A binder for this Roadblock/LAMTOR2 domain-containing protein from Thiothrix must handle two kinds of chemistry at once: an exposed strand edge whose backbone offers hydrogen bonds, and a largely hydrophobic helical face beside it. All structures and binding outcomes here are computed, not measured.

Target: MLTQQTIQHFVSNLQHQVPFVENLQMMTTDGLSLHVDHHHAHEDTVSALTAMLYSAAQNLTKYLGAEMPQGMIICSGKEHTYAIARVNDDCVMGFQVPVQLSTPQALQTVCDFIDANEHQLRVTH

Starting minibinder: MKIYVLYEGEILEGETDEPLTTENVILLAISIIIGKVVKSPKKREEATGFAKKIAREKEEEFN

Computed backbone of the complex, before any changes:
Amino acid sequence: MLTQQTIQHFVSNLQHQVPFVENLQMMTTDGLSLHVDHHHAHEDTVSALTAMLYSAAQNLTKYLGAEMPQGMIICSGKEHTYAIARVNDDCVMGFQVPVQLSTPQALQTVCDFIDANEHQLRVTH
Amino acid sequence: MKIYVLYEGEILEGETDEPLTTENVILLAISIIIGKVVKSPKKREEATGFAKKIAREKEEEFN
Repeated sequence: MLTQQTIQHFVSNLQHQVPFVENLQMMTTDGLSLHVDHHHAHEDTVSALTAMLYSAAQNLTKYLGAEMPQGMIICSGKEHTYAIARVNDDCVMGFQVPVQLSTPQALQTVCDFIDANEHQLRVTH
Repeated sequence: MKIYVLYEGEILEGETDEPLTTENVILLAISIIIGKVVKSPKKREEATGFAKKIAREKEEEFN
């Protein structure tokens, strides 16, 4: 069951074990915000963009009969990154990565954590 | 702009000189997936056409 307690437990574990993750948002696949590190005026826009990118990938992979990607990261210049990782069928997360880290390794690390720990979101308390 | 996609345990990479817009992000990300998944030149052409339609529709929705 997806509850605020379950979400906070998952997020806390992620941030503890993968401390380079910044400005974490978690949302439903249709863009409903579930968690935000820092509330700001643009959080709904970020959620909508994330859901839109997820929807586009889903439409394509369904057309092709292929699997969804685990995640992606968009790099523009040295300071502009935005990463999206699929958590499960119901939710995705968006985050940023410090510019000094290897971007593909950072994405891999987060997605590996998700694969190992997404079951925490399905456990009833 | 550069995009990395983690697909079936593999990091895929694409890059474009196009500006950072919703349409261009979707096109690049989808092109990366198409290049990995689709082998036939004819099916790639069809998938690319579908991708352009998706990218245009999402750009209109976002803006």

The binder pairs its first strand with that edge and lays two helices across the face. Each trial alters the parent sequence, the best binder so far, and its substitutions carry forward only if it ranks higher.

Is the Thr22Leu variant a stronger binder than the parent sequence? Prediction: yes, stronger. In the binder's first helix, threonine only grazes target Leu49, whereas leucine packs against target Leu49, Met52 and Leu53. The larger nonpolar side chain probably covers this greasy patch better, and it is kept.

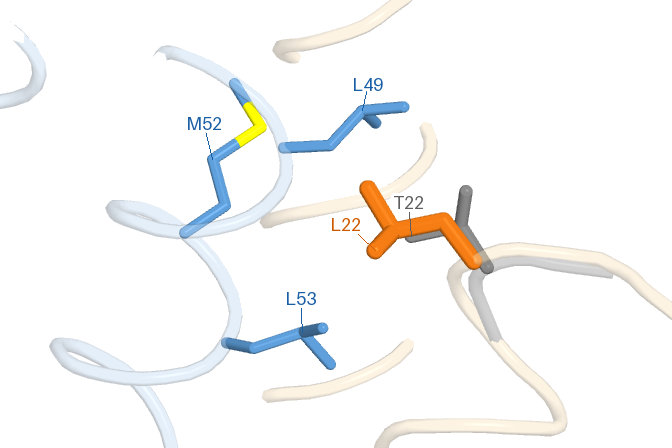
Thr22Leu with target Leu49, Met52 and Leu53, showing the old side chain gray, the new one orange and target residues blue. Dashes in these pictures mark polar contacts in a single prediction; some don't hold up in repeat predictions, and the text doesn't count them.

Do Tyr7Trp, Ile26Met and Phe50Met bring about stronger binding? Prediction: no, binding weakens greatly. On the binder's strand, Trp7 keeps the hydrogen bond to target Glu67's backbone but packs only against Pro69. Binder Met26 preserves its contacts, while Met50, in the second helix, loses target Leu60. Thinner packing at both sites may be responsible.

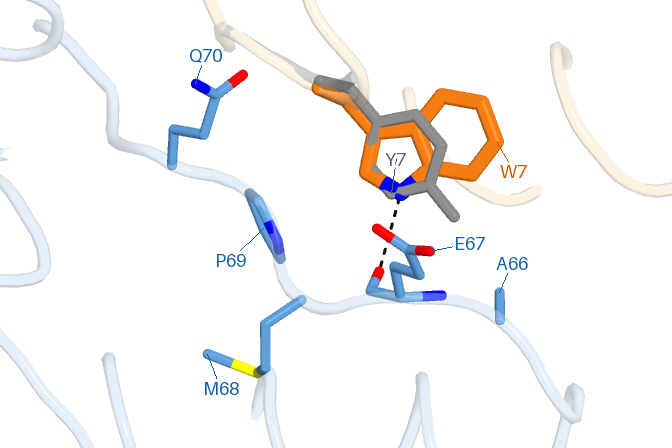
Tyr7Trp beside target Ala66 through Gln70.

Would the Tyr4Asn, Ile26Glu and Ile33Gln variant bind better or worse? Prediction: far worse. No reliable pose emerges. Polar groups replace side chains that cover target Ile73, Leu53 and Leu60, respectively, and burying them is probably costly.

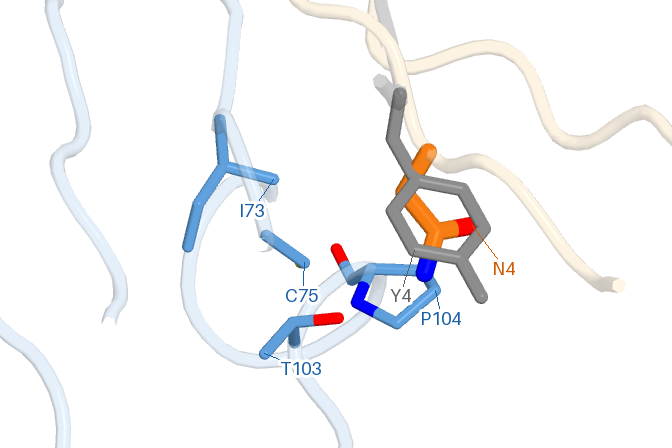
Tyr4Asn, laid onto the parent's pose, with target Ile73, Cys75, Thr103 and Pro104.

Tighter or looser binding after Ile3Tyr and Ile30Met? Prediction: much looser. On the binder's strand, Tyr3 only skims target Ile74, where isoleucine packs, while Met30 retains target Ala56 and Leu60. The ring may fit poorly, though its effect is not isolated.

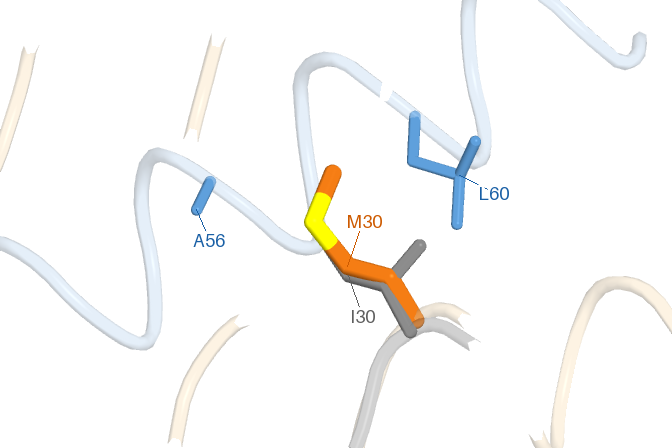
Ile30Met with target Ala56 and Leu60.

Is the Ile3Val, Phe50Tyr and Glu61Gln variant a stronger binder? Prediction: no, equivalent. Binder Val3 still meets target Ile74, and Tyr50 still meets target Leu60 and Tyr63, as suits conservative substitutions. Binder Gln61 eases away from target Met52.

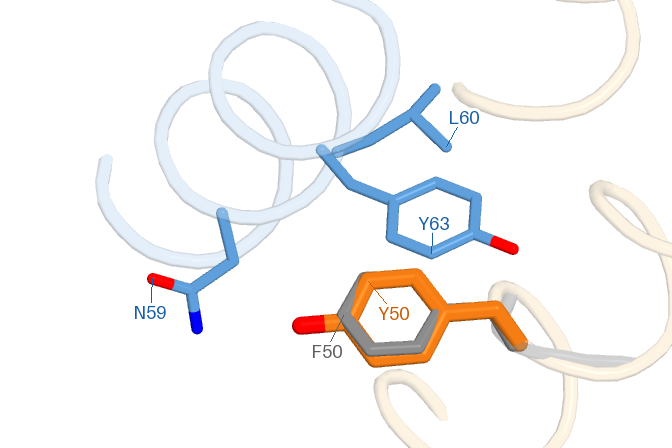
Phe50Tyr with target Asn59, Leu60 and Tyr63.

Do Ile3Val, Tyr7Phe and Phe62Asn strengthen binding? Prediction: no, binding weakens. Binder Val3 keeps its contact, but Phe7, lacking a hydroxyl, loses the hydrogen bond to target Glu67, and Asn62 loses target Thr45. The missing bond is one plausible cause.

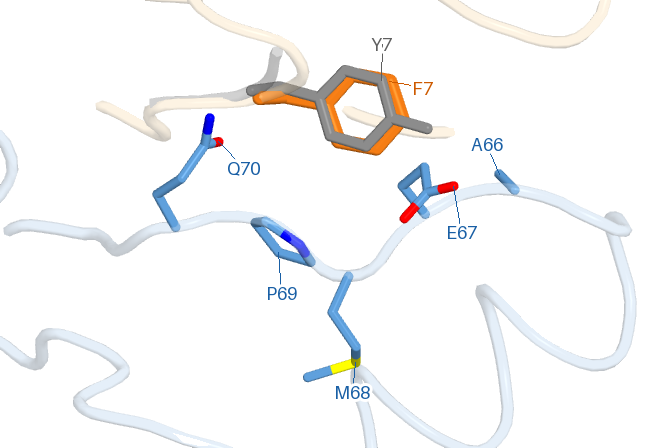
Tyr7Phe beside target Ala66 through Gln70.

Would the Lys2Ser and Gly9Gln variant bind better or worse? Prediction: far worse. The binder cannot be placed with confidence. In the parent sequence, these positions make backbone hydrogen bonds to target Cys75 and Gln70. Glycine may permit a loop shape that glutamine resists.

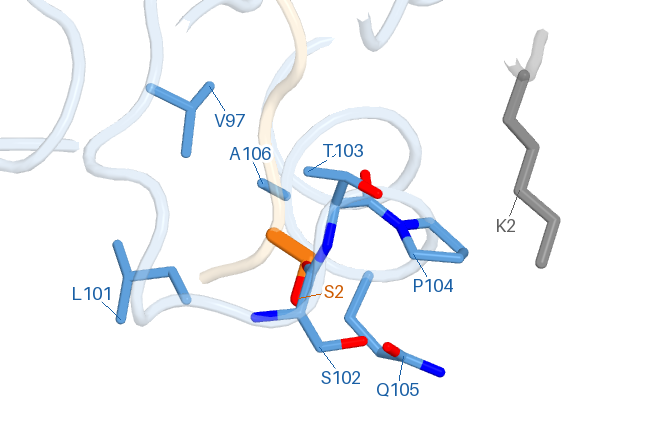
Lys2Ser, laid onto the parent's pose, near target Val97 and Leu101 through Ala106.

Tighter or looser binding after Tyr7Glu, Ile26Gln and Ile30Ser? Prediction: much looser. The complex has no dependable arrangement. The original side chains cover target Pro69, Leu53 and Leu60, nonpolar surfaces that these polar replacements probably serve poorly.

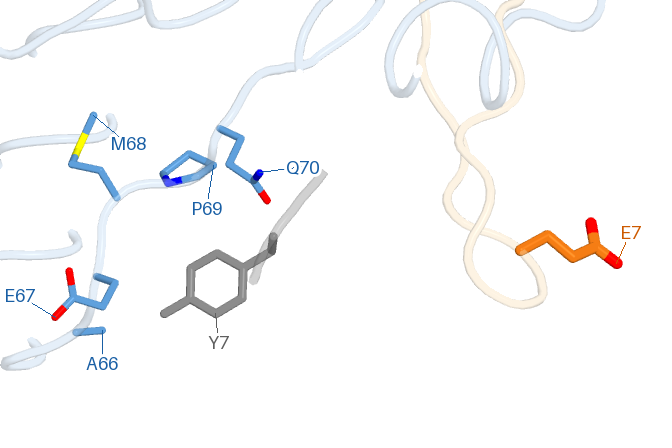
Tyr7Glu, laid onto the parent's pose, beside target Ala66 through Gln70.

Is the Ile26Lys and Glu46Gly variant a stronger binder? Prediction: no, far weaker. Its placement is uncertain. Lysine brings charge to where isoleucine meets target Leu53 and Ala56. Binder Glu46 only brushes target Tyr63, but glycine could destabilize the second helix.

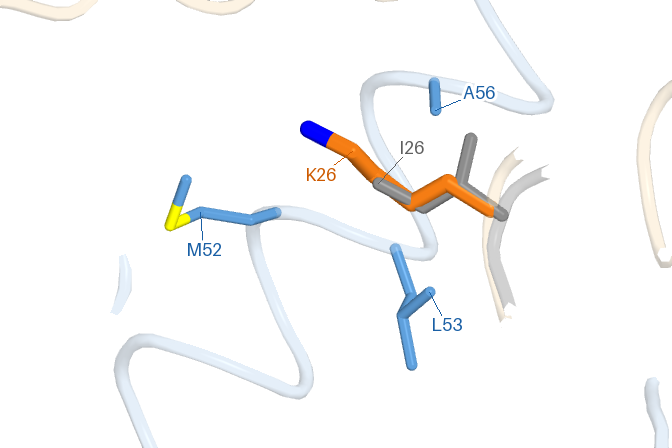
Ile26Lys with target Met52, Leu53 and Ala56.

Do Ser31Leu and Glu59Gln bring about stronger binding? Prediction: yes, stronger binding results. Neither helical position touches the target steadily, before or after, and binder Leu22 and Ile30 lose some packing, so the contacts do not explain the gain. Both substitutions join the parent sequence.

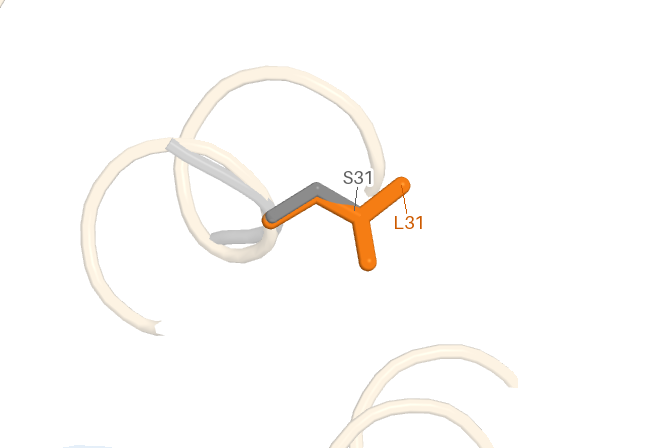
Ser31Leu, with no target residue near enough to draw.

Would the Ile30Arg and Ala47Ser variant bind better or worse? Prediction: far worse. No trustworthy pose appears. Binder Ile30 rests against target Leu60, where bulky, charged arginine is probably hard to accommodate. Binder Ala47 has only glancing contacts, though its replacement may contribute.

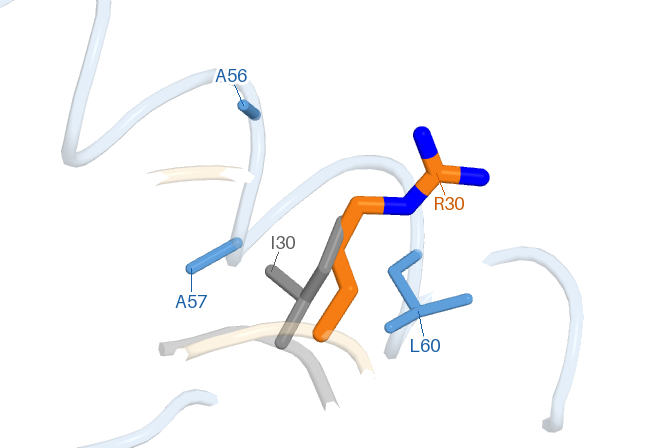
Ile30Arg with target Ala56, Ala57 and Leu60.

Tighter or looser binding after Glu61Met? Prediction: neither, really. Near the end of the binder's second helix, glutamate packs against target Met52, while methionine hardly reaches it. The added hydrophobic surface apparently goes unused.

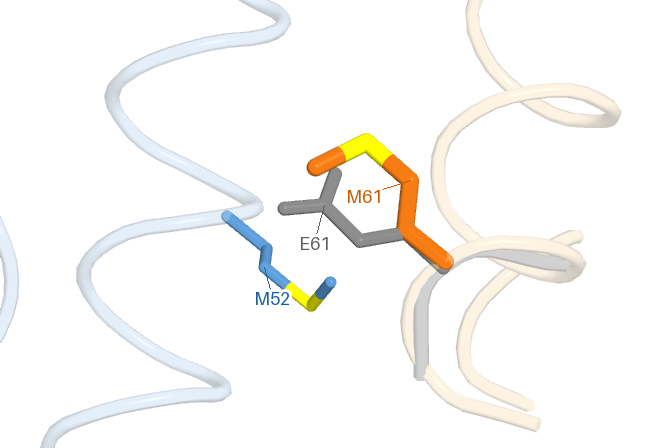
Glu61Met with target Met52.

Is the Ile30Asn, Phe50Val and Phe62Asn variant a stronger binder than the parent sequence? Prediction: yes, stronger. Binder Asn30 stays against target Leu60 and adds a hydrogen bond to target Ala56's backbone. Binder Val50 keeps only target Tyr63, and Asn62 only target Met52, but binder Leu22 and Lys58 gain packing. The new bond and packing may outweigh the lost rings. All three substitutions carry forward together.

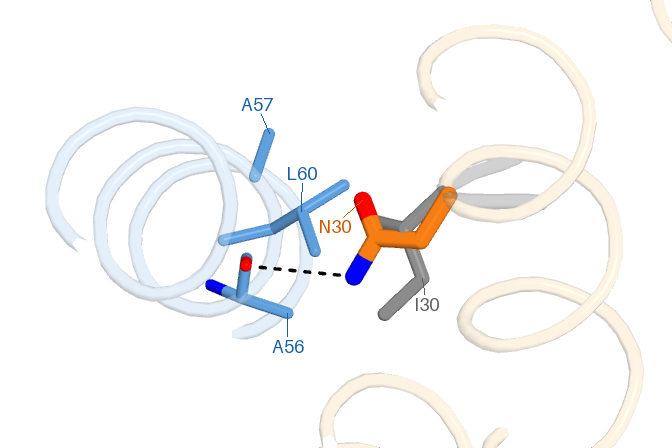
Ile30Asn with target Ala56, Ala57 and Leu60.

Do Tyr4Met, Tyr7Trp and Asn30Val strengthen binding? Prediction: no, binding weakens sharply. Binder Met4 loses target Cys75 and Thr103, Trp7 loses packing with target Glu67 and Met68, and Val30 gives up the bond to target Ala56. Any of these losses could matter.

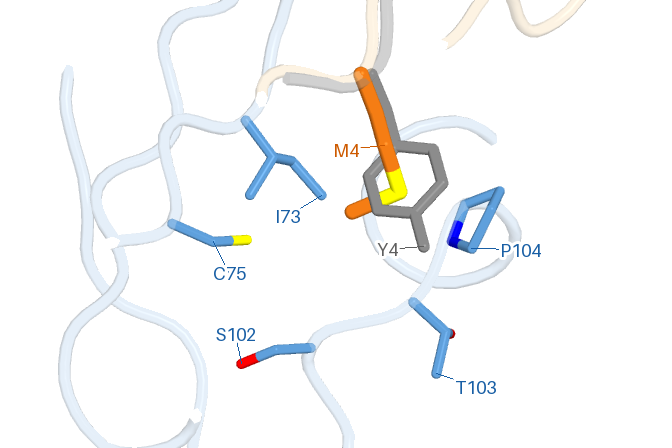
Tyr4Met with target Ile73, Cys75, Thr103 and Pro104.

Would the Lys2Thr, Asn30Ile and Val37Thr variant bind better or worse? Prediction: far worse. Binder Thr2 preserves strand pairing, but Ile30 trades the hydrogen bond to target Ala56 for packing, and Thr37 largely withdraws from target Leu64 and Ala66. These last two changes are the likelier causes.

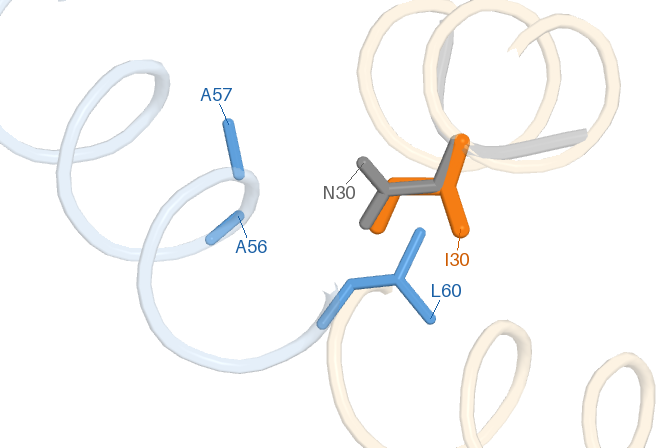
Asn30Ile with target Ala56, Ala57 and Leu60.

Tighter or looser binding after Leu6Asn? Prediction: neither, really. Binder Asn6 loses target Gln108 but keeps its other packing and the backbone bonds to target Gln70 and Gly71. Those bonds do not involve its side chain, which may explain the tolerance.

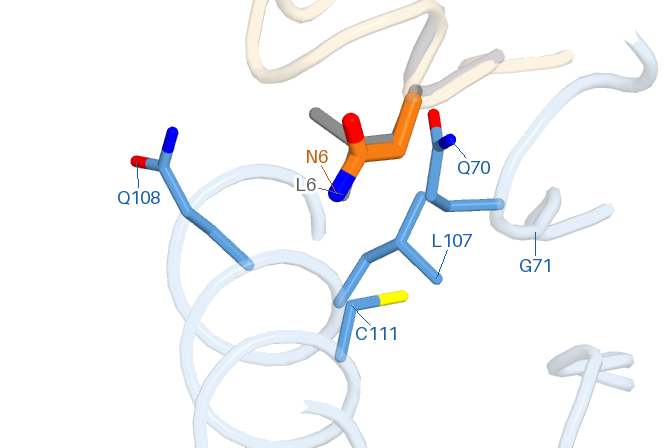
Leu6Asn with target Gln70, Gly71, Leu107, Gln108 and Cys111.

Is the Val37Ile variant a stronger binder? Prediction: no, equivalent. At the end of the binder's first helix, either side chain meets target Leu64 and Ala66, so the extra carbon seems to add little.

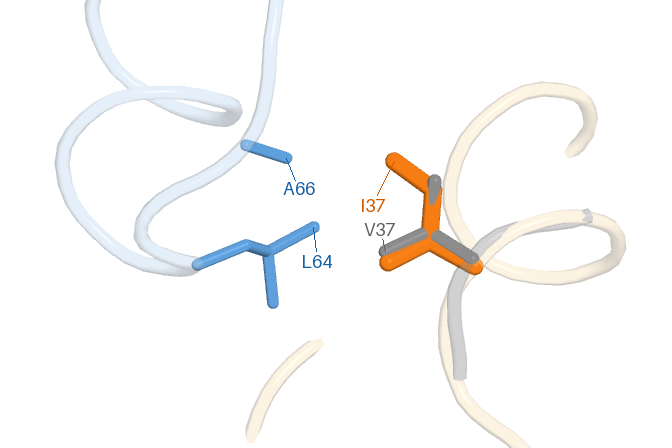
Val37Ile with target Leu64 and Ala66.

Do Val25Ile and Val50Phe bring about stronger binding? Prediction: no, binding roughly matches the parent sequence. Binder Ile25 keeps target Leu53 and Ile74, and Phe50 regains target Leu60. Extra contact evidently does not guarantee a better design.

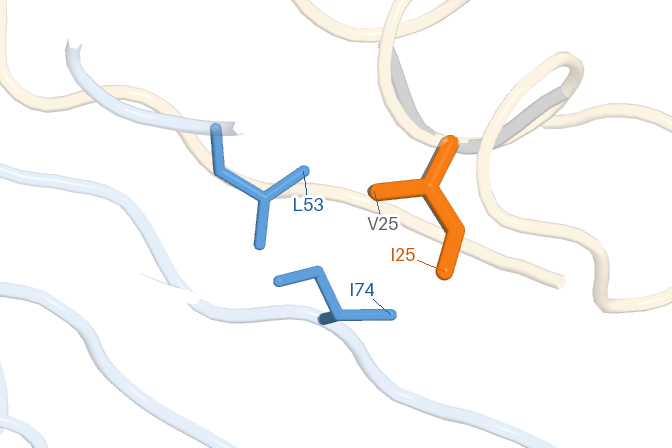
Val25Ile with target Leu53 and Ile74.

The best design combines Thr22Leu, Ile30Asn, Ser31Leu, Phe50Val, Glu59Gln and Phe62Asn. It ranks far above the start, with a confidently predicted interface.

Its sequence: MKIYVLYEGEILEGETDEPLTLENVILLANLIIIGKVVKSPKKREEATGVAKKIAREKQEENN

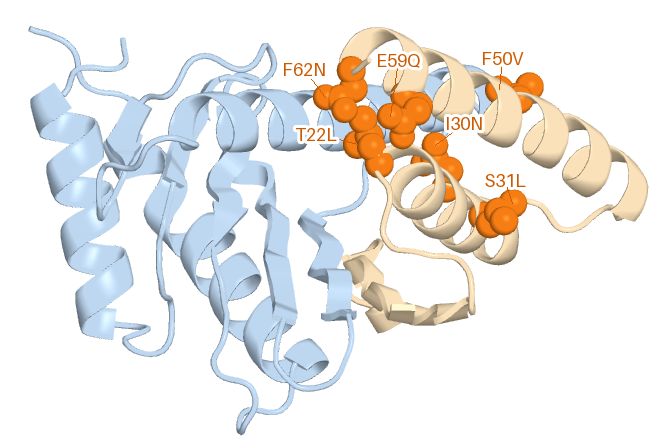
The final complex, with the target pale blue, the binder pale orange and side chains that differ from the start as orange spheres.

The predictions favor a binder whose positions 2, 4 and 6 pair with the target's strand through backbone hydrogen bonds. Along that binder strand, they favor isoleucine or valine at 3 and tyrosines at 4 and 7, the latter both packing against the target's loop and bonding to it. Position 6 accepts leucine or asparagine.

On the binder's first helix, they favor leucine at 22, the only gain traced to a single substitution, and aliphatic side chains at 25, 26, 33 and 37, over target Leu53, Leu60 and Leu64. Among these, asparagine at 30 can reach a backbone partner. Leu31 and Gln59 are favored as a pair for unclear reasons, and positions 50 and 62 need not be aromatic in this setting.

The things to avoid are inferred from combined substitutions: charge at binder positions 26 or 30, several polar replacements across the hydrophobic face, a bulky ring at 3, and the loss of Tyr7 or Gly9.